The surface that this binder covers is a largely nonpolar stretch of helix near the C-terminus of a bacterial ester cyclase, together with a neighbouring loop and the arginine of an adjacent strand. The binder is a helical miniprotein of 89 residues.

Target sequence: MTEMETQNLGVARQFVEQFLGQGNVSIAEEILDENIQVTTGLKPDAPIDGSEEYQQIFSSFFDAFPPVSQLMIEDIFAANDRVVVRFRSEQRHAKDFFGVAATNRTIVFIETHVMRLQSGKIVENVVSATNLEFEMLMAPVLTPLILQ

Starting binder: MKLTKADLEKLARIAERALDYFDEEDMVKDYLESYIINFDLDVLKEVYEASLKRVRSPLGRRILREYIRMIEEGDEEYLEIYREYRERR

The structures and effects described here are all computed, not measured. In the starting complex, the binder's first helix lies along the target from Leu132 to Leu147, while its second gathers around target Pro140. At the edges, binder Glu24 and Arg88 form salt bridges with target Arg105 and Asp96, respectively. Each step makes one or two substitutions in the parent, meaning the best design so far, and is judged against it.

The first step is F22W, and predicted affinity improves over the parent. Binder Phe22, in the loop after the first helix, rests on target Met136 and Leu137. Tryptophan keeps the contact with Leu137 and reaches Arg105 and Glu133, while binder Tyr21 gains a hydrogen bond to Glu133. The larger ring probably suits a spot where nonpolar side chains meet long, charged ones. Trp22 is carried forward.

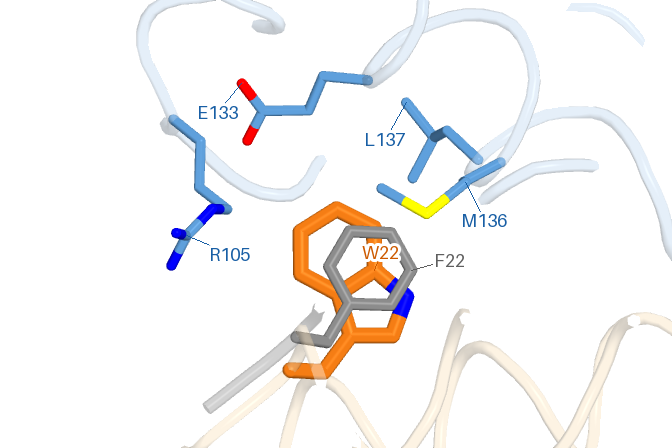
F22W beside target Arg105, Glu133, Met136 and Leu137, with the old side chain in gray, the new one in orange and target residues in blue. Here and below, any dashes link polar atoms that lie close in one sampled model; the discussion ignores those that don't recur across predictions.

With W22E in place, predicted binding is far weaker than for the parent. Binder Trp22 covers target Arg105, Glu133 and Leu137, but the glutamate variant cannot be placed reliably on the target, so its contacts are unknown. A likely cause is the exchange of a broad ring for a negative charge next to Leu137 and the acidic Glu133. Trp22 stays.

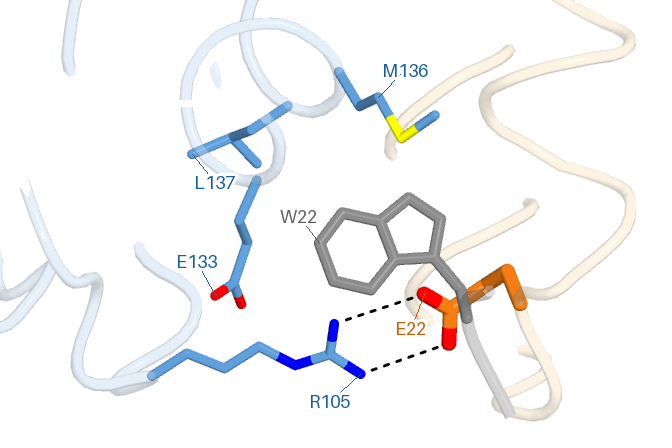
W22E near target Arg105, Glu133, Met136 and Leu137.

Consider next A12G together with Y85R. The pair is predicted to help binding. Binder position 12, in the first helix, has no consistent contact with the target as alanine or glycine. Position 85, in the fifth helix, only grazes target Gly99 and Ala101 as tyrosine or arginine. The contacts do not explain the gain, and neither substitution can be credited alone. Both enter the parent.

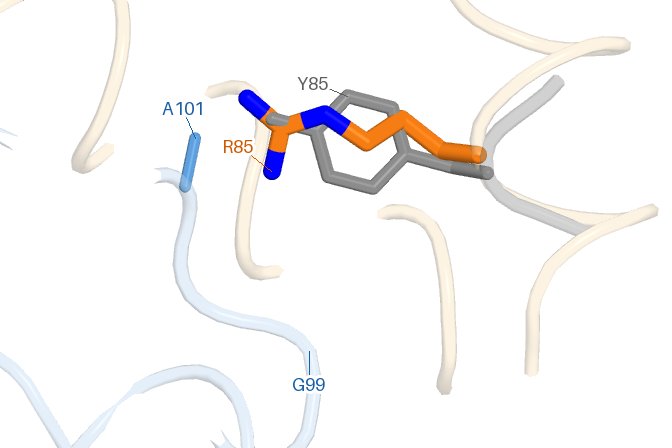
Y85R near target Gly99 and Ala101.

Introducing Y31F is expected to leave binding essentially intact. Binder Tyr31, in the second helix, lies against target Pro140, and phenylalanine does the same. Elsewhere, binder Trp22 gains a hydrogen bond to target Glu133. Aromatic rings often pack well against proline, and the tyrosine hydroxyl appears dispensable here. With no clear gain, the parent keeps Tyr31.

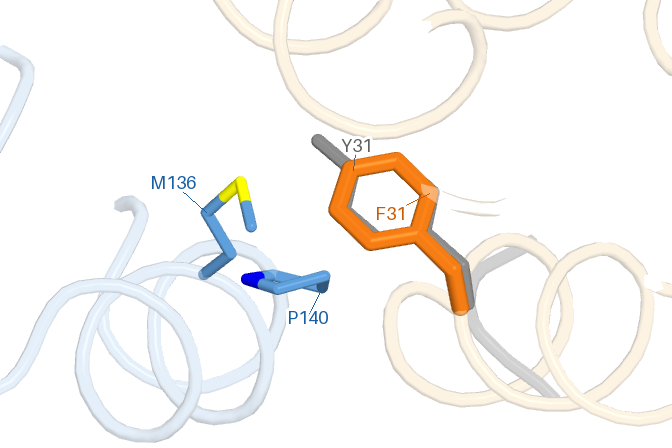
Y31F beside target Met136 and Pro140.

The variant carrying E24W and Y31M is predicted to bind the target far worse. Binder Trp24, in the loop before the second helix, still touches target Arg105 but cannot form the salt bridge that glutamate makes. Met31 still meets Pro140, though without a ring. Binder Ile14 gains contact with Ile146, but three other contacts disappear: binder Ala18 with Met136, Trp22 with Leu137 and Met27 with Arg105. The lost charge pair, the lost ring or both could be responsible. Neither substitution is kept.

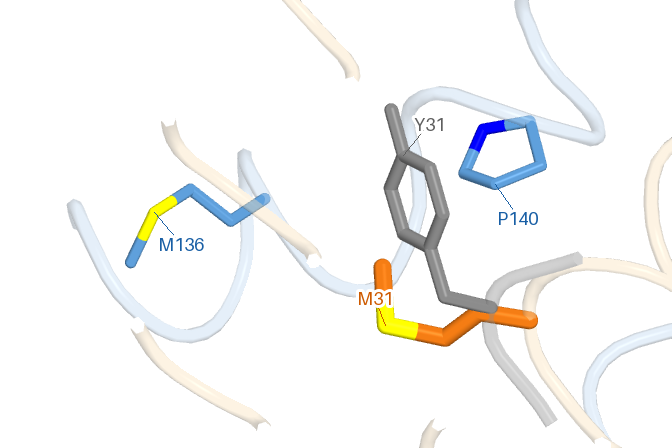
Y31M beside target Met136 and Pro140.

For I37V, the parent's predicted affinity is retained. Binder Ile37, in the second helix, sits against target Val141, and valine preserves that contact. Both side chains are nonpolar and branched at the beta carbon, so the extra carbon of isoleucine seems to contribute little. The parent is unchanged.

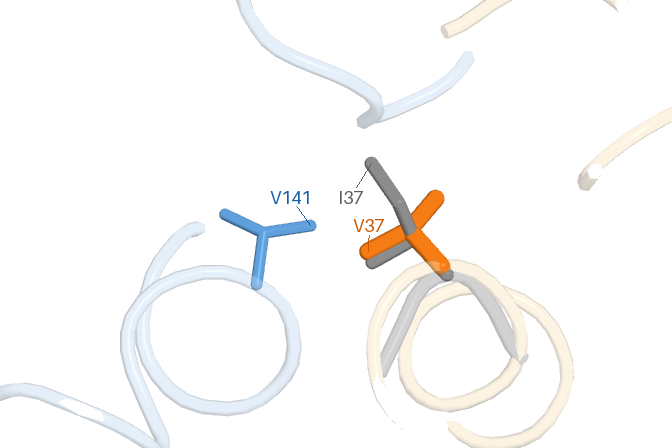
I37V beside target Val141.

With M1W and W22K in place, computed binding is far weaker than for the parent. In the parent, binder Met1 only brushes target Pro144 and Leu147, while Trp22 now lies on Met136 and Leu137. The variant has no dependable bound arrangement from which to read contacts. Since glutamate at position 22 is also strongly disfavored, replacing the ring with a charge of either sign is the natural suspect, although M1W may contribute. Both substitutions are discarded.

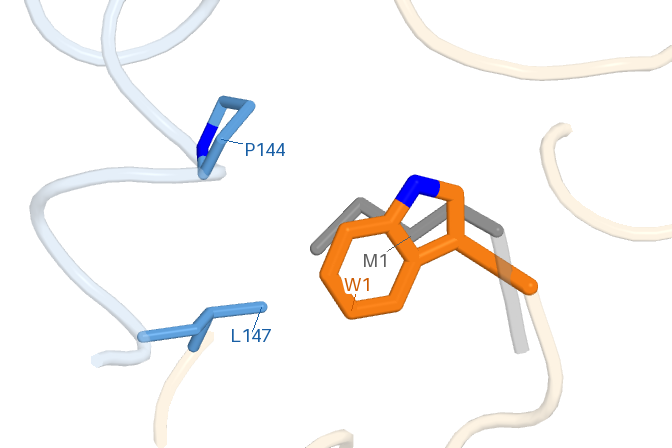
M1W near target Pro144 and Leu147, with the variant overlaid on the parent's pose.

Now take D30I, which is predicted to help binding. Binder Asp30, in the second helix, makes only glancing contact with target Val100, Ala101 and Thr103. Isoleucine settles against Ala101 and Thr103. These loop residues offer methyl groups and no positive charge, so a branched hydrocarbon plausibly matches them better than a carboxylate, which is costly to remove from water. Ile30 joins the parent.

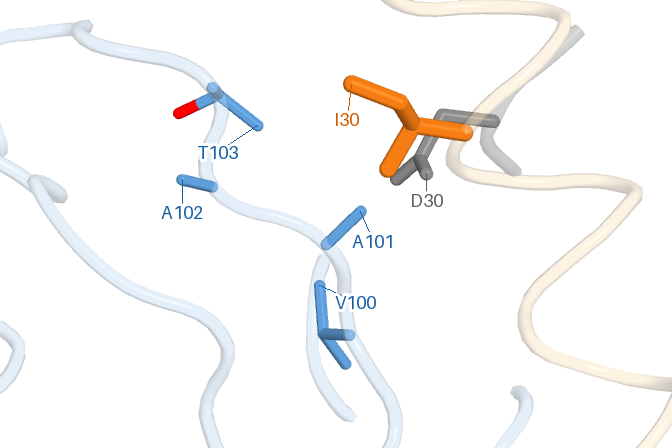
D30I beside target Val100, Ala101, Ala102 and Thr103.

Introducing I14Q and S34N is expected to lower binding. In the first helix, binder Ile14 lightly touches target Ala139 and Ile146, whereas glutamine packs against Ala139. In the second, Asn34 keeps the contact that serine has with Pro140 and adds a hydrogen bond to the backbone of Ala101, but binder Ile30 loses its contact with Ala101. Asparagine may be crowding Ile30, or glutamine may be too polar for its surroundings. An added hydrogen bond evidently does not guarantee a gain, and the pair is dropped.

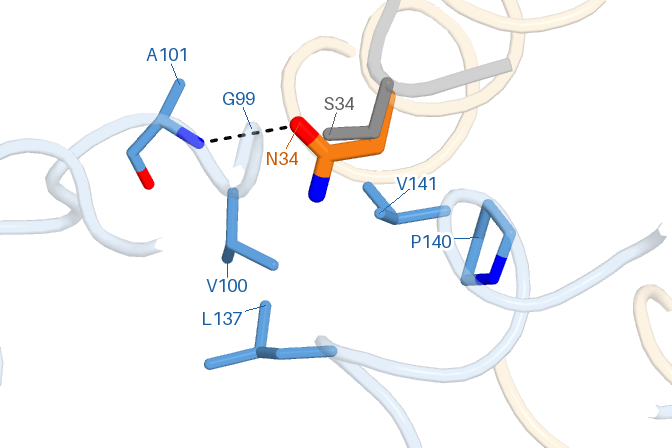
S34N among target Gly99, Val100, Ala101, Leu137, Pro140 and Val141.

The Y31F variant, made this time from the parent containing Ile30, is predicted to bind the target about as well. Once more, either ring at binder position 31 rests on target Pro140. The same result in two backgrounds strengthens the inference that the hydroxyl adds little. Tyr31 remains.

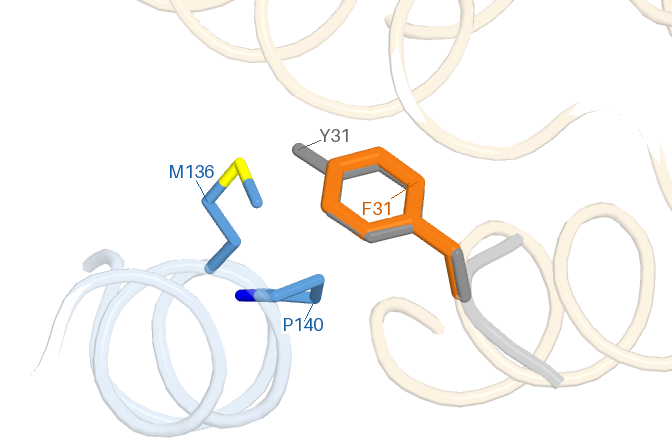
Y31F beside target Met136 and Pro140.

For R54Y, modelled affinity stays level with the parent. Binder position 54 lies in the third helix, and neither arginine nor tyrosine has a lasting contact with the target. Even a considerable change in chemistry can pass unnoticed away from the interface. The substitution is not adopted.

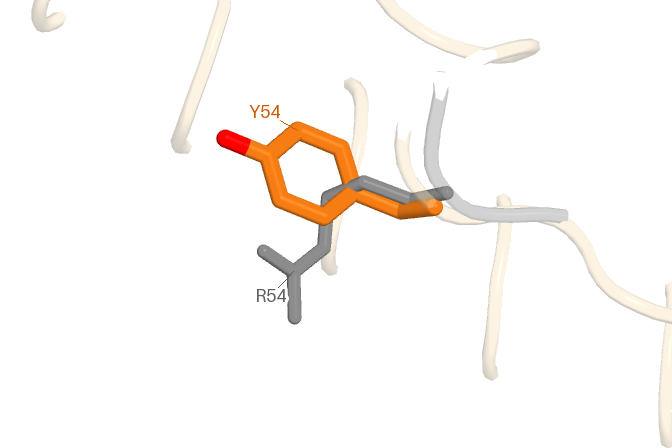
R54Y, with no target residue close enough to be drawn.

With N38A in place, predicted binding is weaker than for the parent. Binder Asn38, at the end of the second helix, hydrogen-bonds to the backbone of target Pro140 and Val141 and lies against Pro144. Alanine loses both bonds and only skims Pro140, Thr143 and Pro144. Binder Ile37 gains contact with Gly99, but Met1 parts from Pro144 and Lys10 from Leu147. The asparagine amide probably anchors this region by satisfying exposed backbone carbonyls, which a methyl group cannot do. Asn38 stays.

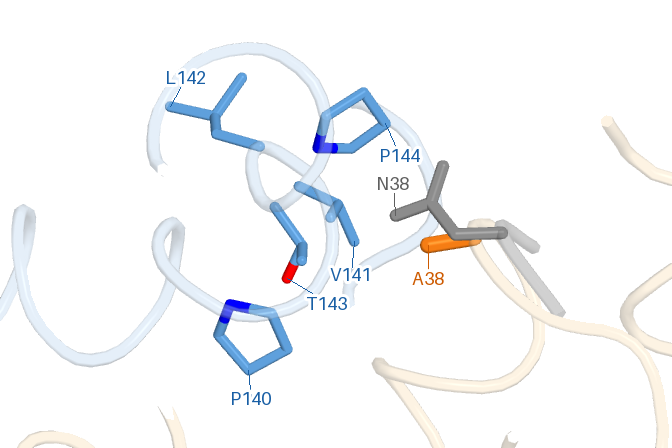
N38A beside target Pro140, Val141, Leu142, Thr143 and Pro144.

Turn to A18E, which is predicted to hurt binding. Binder Ala18, in the first helix, faces target Met136, and glutamate still touches that residue. Binder Trp22 picks up contacts with Arg105 and Glu133, while Lys10 no longer packs against Ile146. The likely difficulty is a longer, charged side chain pressed against a nonpolar methionine, where alanine fits at little cost. The parent keeps Ala18.

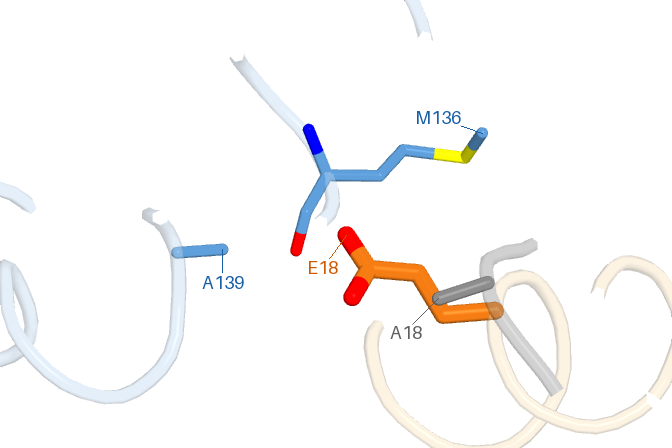
A18E beside target Met136 and Ala139.

Introducing Y35L is expected to leave binding much as it is. Binder Tyr35, in the second helix, is another neighbour of target Pro140, and leucine maintains the contact. Around it, binder Ile14 gains Ile146 and Trp22 gains Glu133 as partners, while Lys10 loses Leu147 and Ile30 loses Ala101. Nonpolar bulk appears sufficient at position 35, with or without a ring. The parent is unchanged.

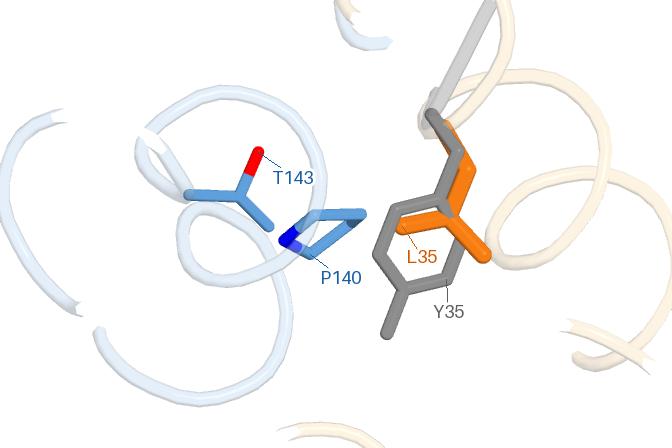
Y35L beside target Pro140 and Thr143.

The Y21D variant is predicted to bind the target worse. Binder Tyr21, at the end of the first helix, hydrogen-bonds to target Glu133 and lies across Glu133 and Met136. Aspartate makes no persistent contact at all. Binder Arg17 now touches Met136, but Trp22 loses it. Aspartate is presumably too short to cover the methionine, and its charge may be repelled by Glu133. Tyr21 is kept.

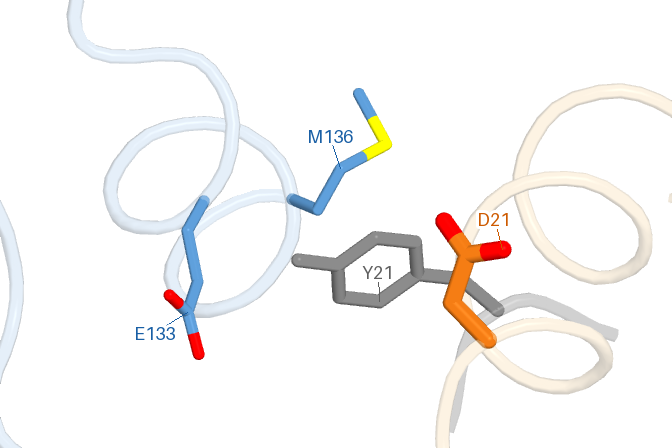
Y21D near target Glu133 and Met136.

For I37L combined with N38W, predicted affinity falls below that of the parent. Binder Leu37 meets target Val141 just as isoleucine does. Trp38 packs against Val141 and Pro144 and keeps a hydrogen bond to the backbone of Val141, but the bond to Pro140 is gone. Binder Ile14 gains contact with Ile146. As with N38A, the loss is consistent with a need for both of the bonds that asparagine makes, though a contribution from I37L cannot be excluded. Neither is carried forward.

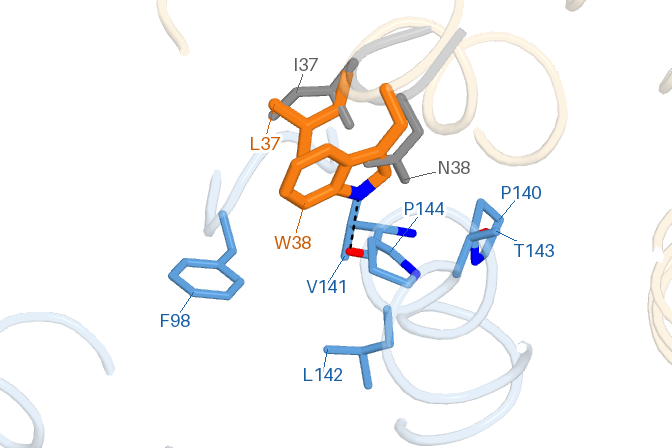
I37L and N38W among target Phe98, Pro140, Val141, Leu142, Thr143 and Pro144.

With R85G in place, computed binding is about the same as for the parent. Binder Arg85 only grazes target Gly99 and Ala101, and glycine has no consistent contact. Elsewhere, binder Arg17 comes to rest on Met136. The arginine side chain thus seems unnecessary, which suggests that the earlier gain from A12G and Y85R comes from Gly12 or from removing the tyrosine. Arg85 remains in the parent.

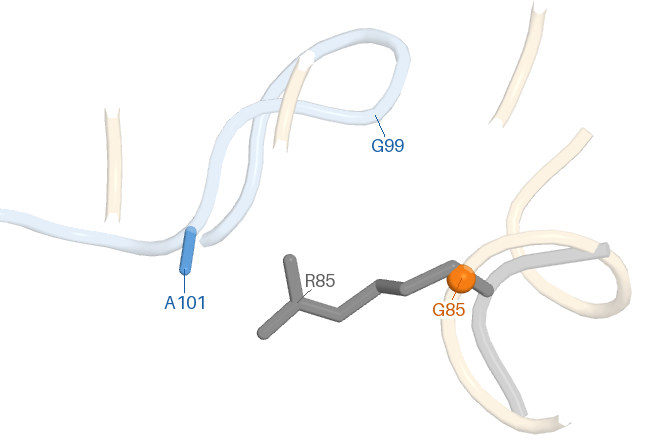
R85G near target Gly99 and Ala101.

Consider K10I, which is predicted to hurt binding. Binder Lys10, in the first helix, hydrogen-bonds to the backbone of target Ile146 and lies along Ile146 and Leu147. Isoleucine keeps only the contact with Leu147. Binder Ile14 gains Thr143, Phe39 shifts from Thr143 to Pro144, and Trp22 trades Leu137 for Glu133. Lysine probably does two jobs, covering nonpolar side chains with its stem and reaching a backbone carbonyl with its amino group, and isoleucine can do only the first. Lys10 stays.

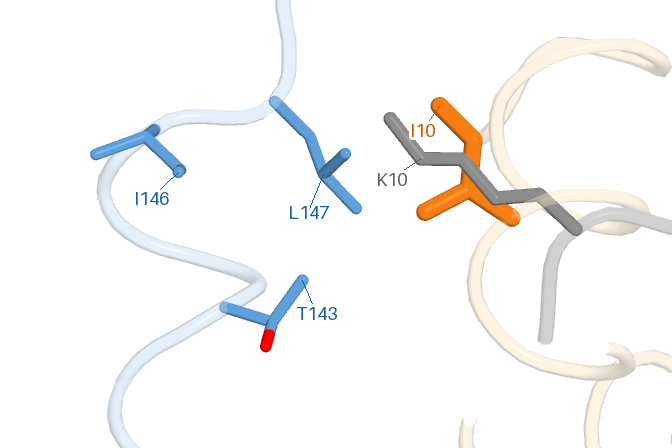
K10I beside target Thr143, Ile146 and Leu147.

The best design overall carries A12G, F22W, D30I and Y85R. Its predicted binding is far better than that of the starting binder, and its interface is modelled with confidence.

Final binder: MKLTKADLEKLGRIAERALDYWDEEDMVKIYLESYIINFDLDVLKEVYEASLKRVRSPLGRRILREYIRMIEEGDEEYLEIYRERRERR

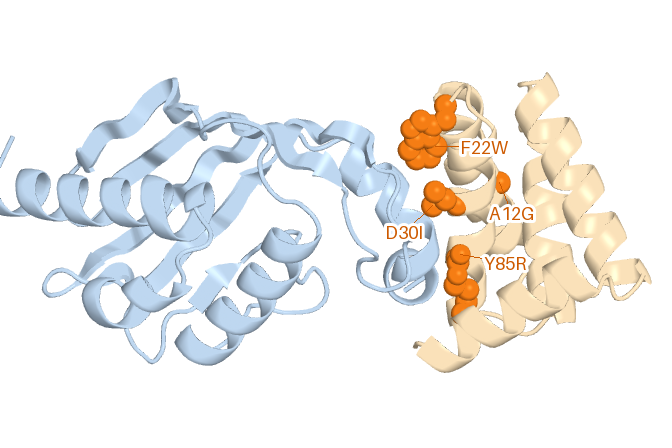
The whole final complex, with the target in pale blue, the binder in pale orange and the side chains that differ from the start as orange spheres.

For this target, the predictions favor a nonpolar binder surface secured by a few well-placed polar groups. Around target Met136 and Leu137, they favor a large aromatic residue at binder position 22, tryptophan over phenylalanine, along with a small alanine at 18 and a tyrosine at 21 that can also hydrogen-bond to Glu133. Against target Ala101 and Thr103, position 30 does better with isoleucine than with aspartate. Near target Pro140 and Val141 there is latitude among nonpolar side chains: tyrosine or phenylalanine at 31, tyrosine or leucine at 35, and isoleucine or valine at 37.

The favored polar anchors are binder Asn38 and Lys10, which bond to the target backbone at Pro140, Val141 and Ile146. The final model also has salt bridges from binder Glu24 and Asp26 to target Arg105 and from binder Arg88 to target Asp96, although none is tested in isolation. Positions 54 and 85 appear to contribute little directly. The predictions argue against acidic residues at 18, 21 and 22, probably against lysine at 22, and against giving up the backbone hydrogen bonds at 10 and 38 for nonpolar side chains, whether small or large.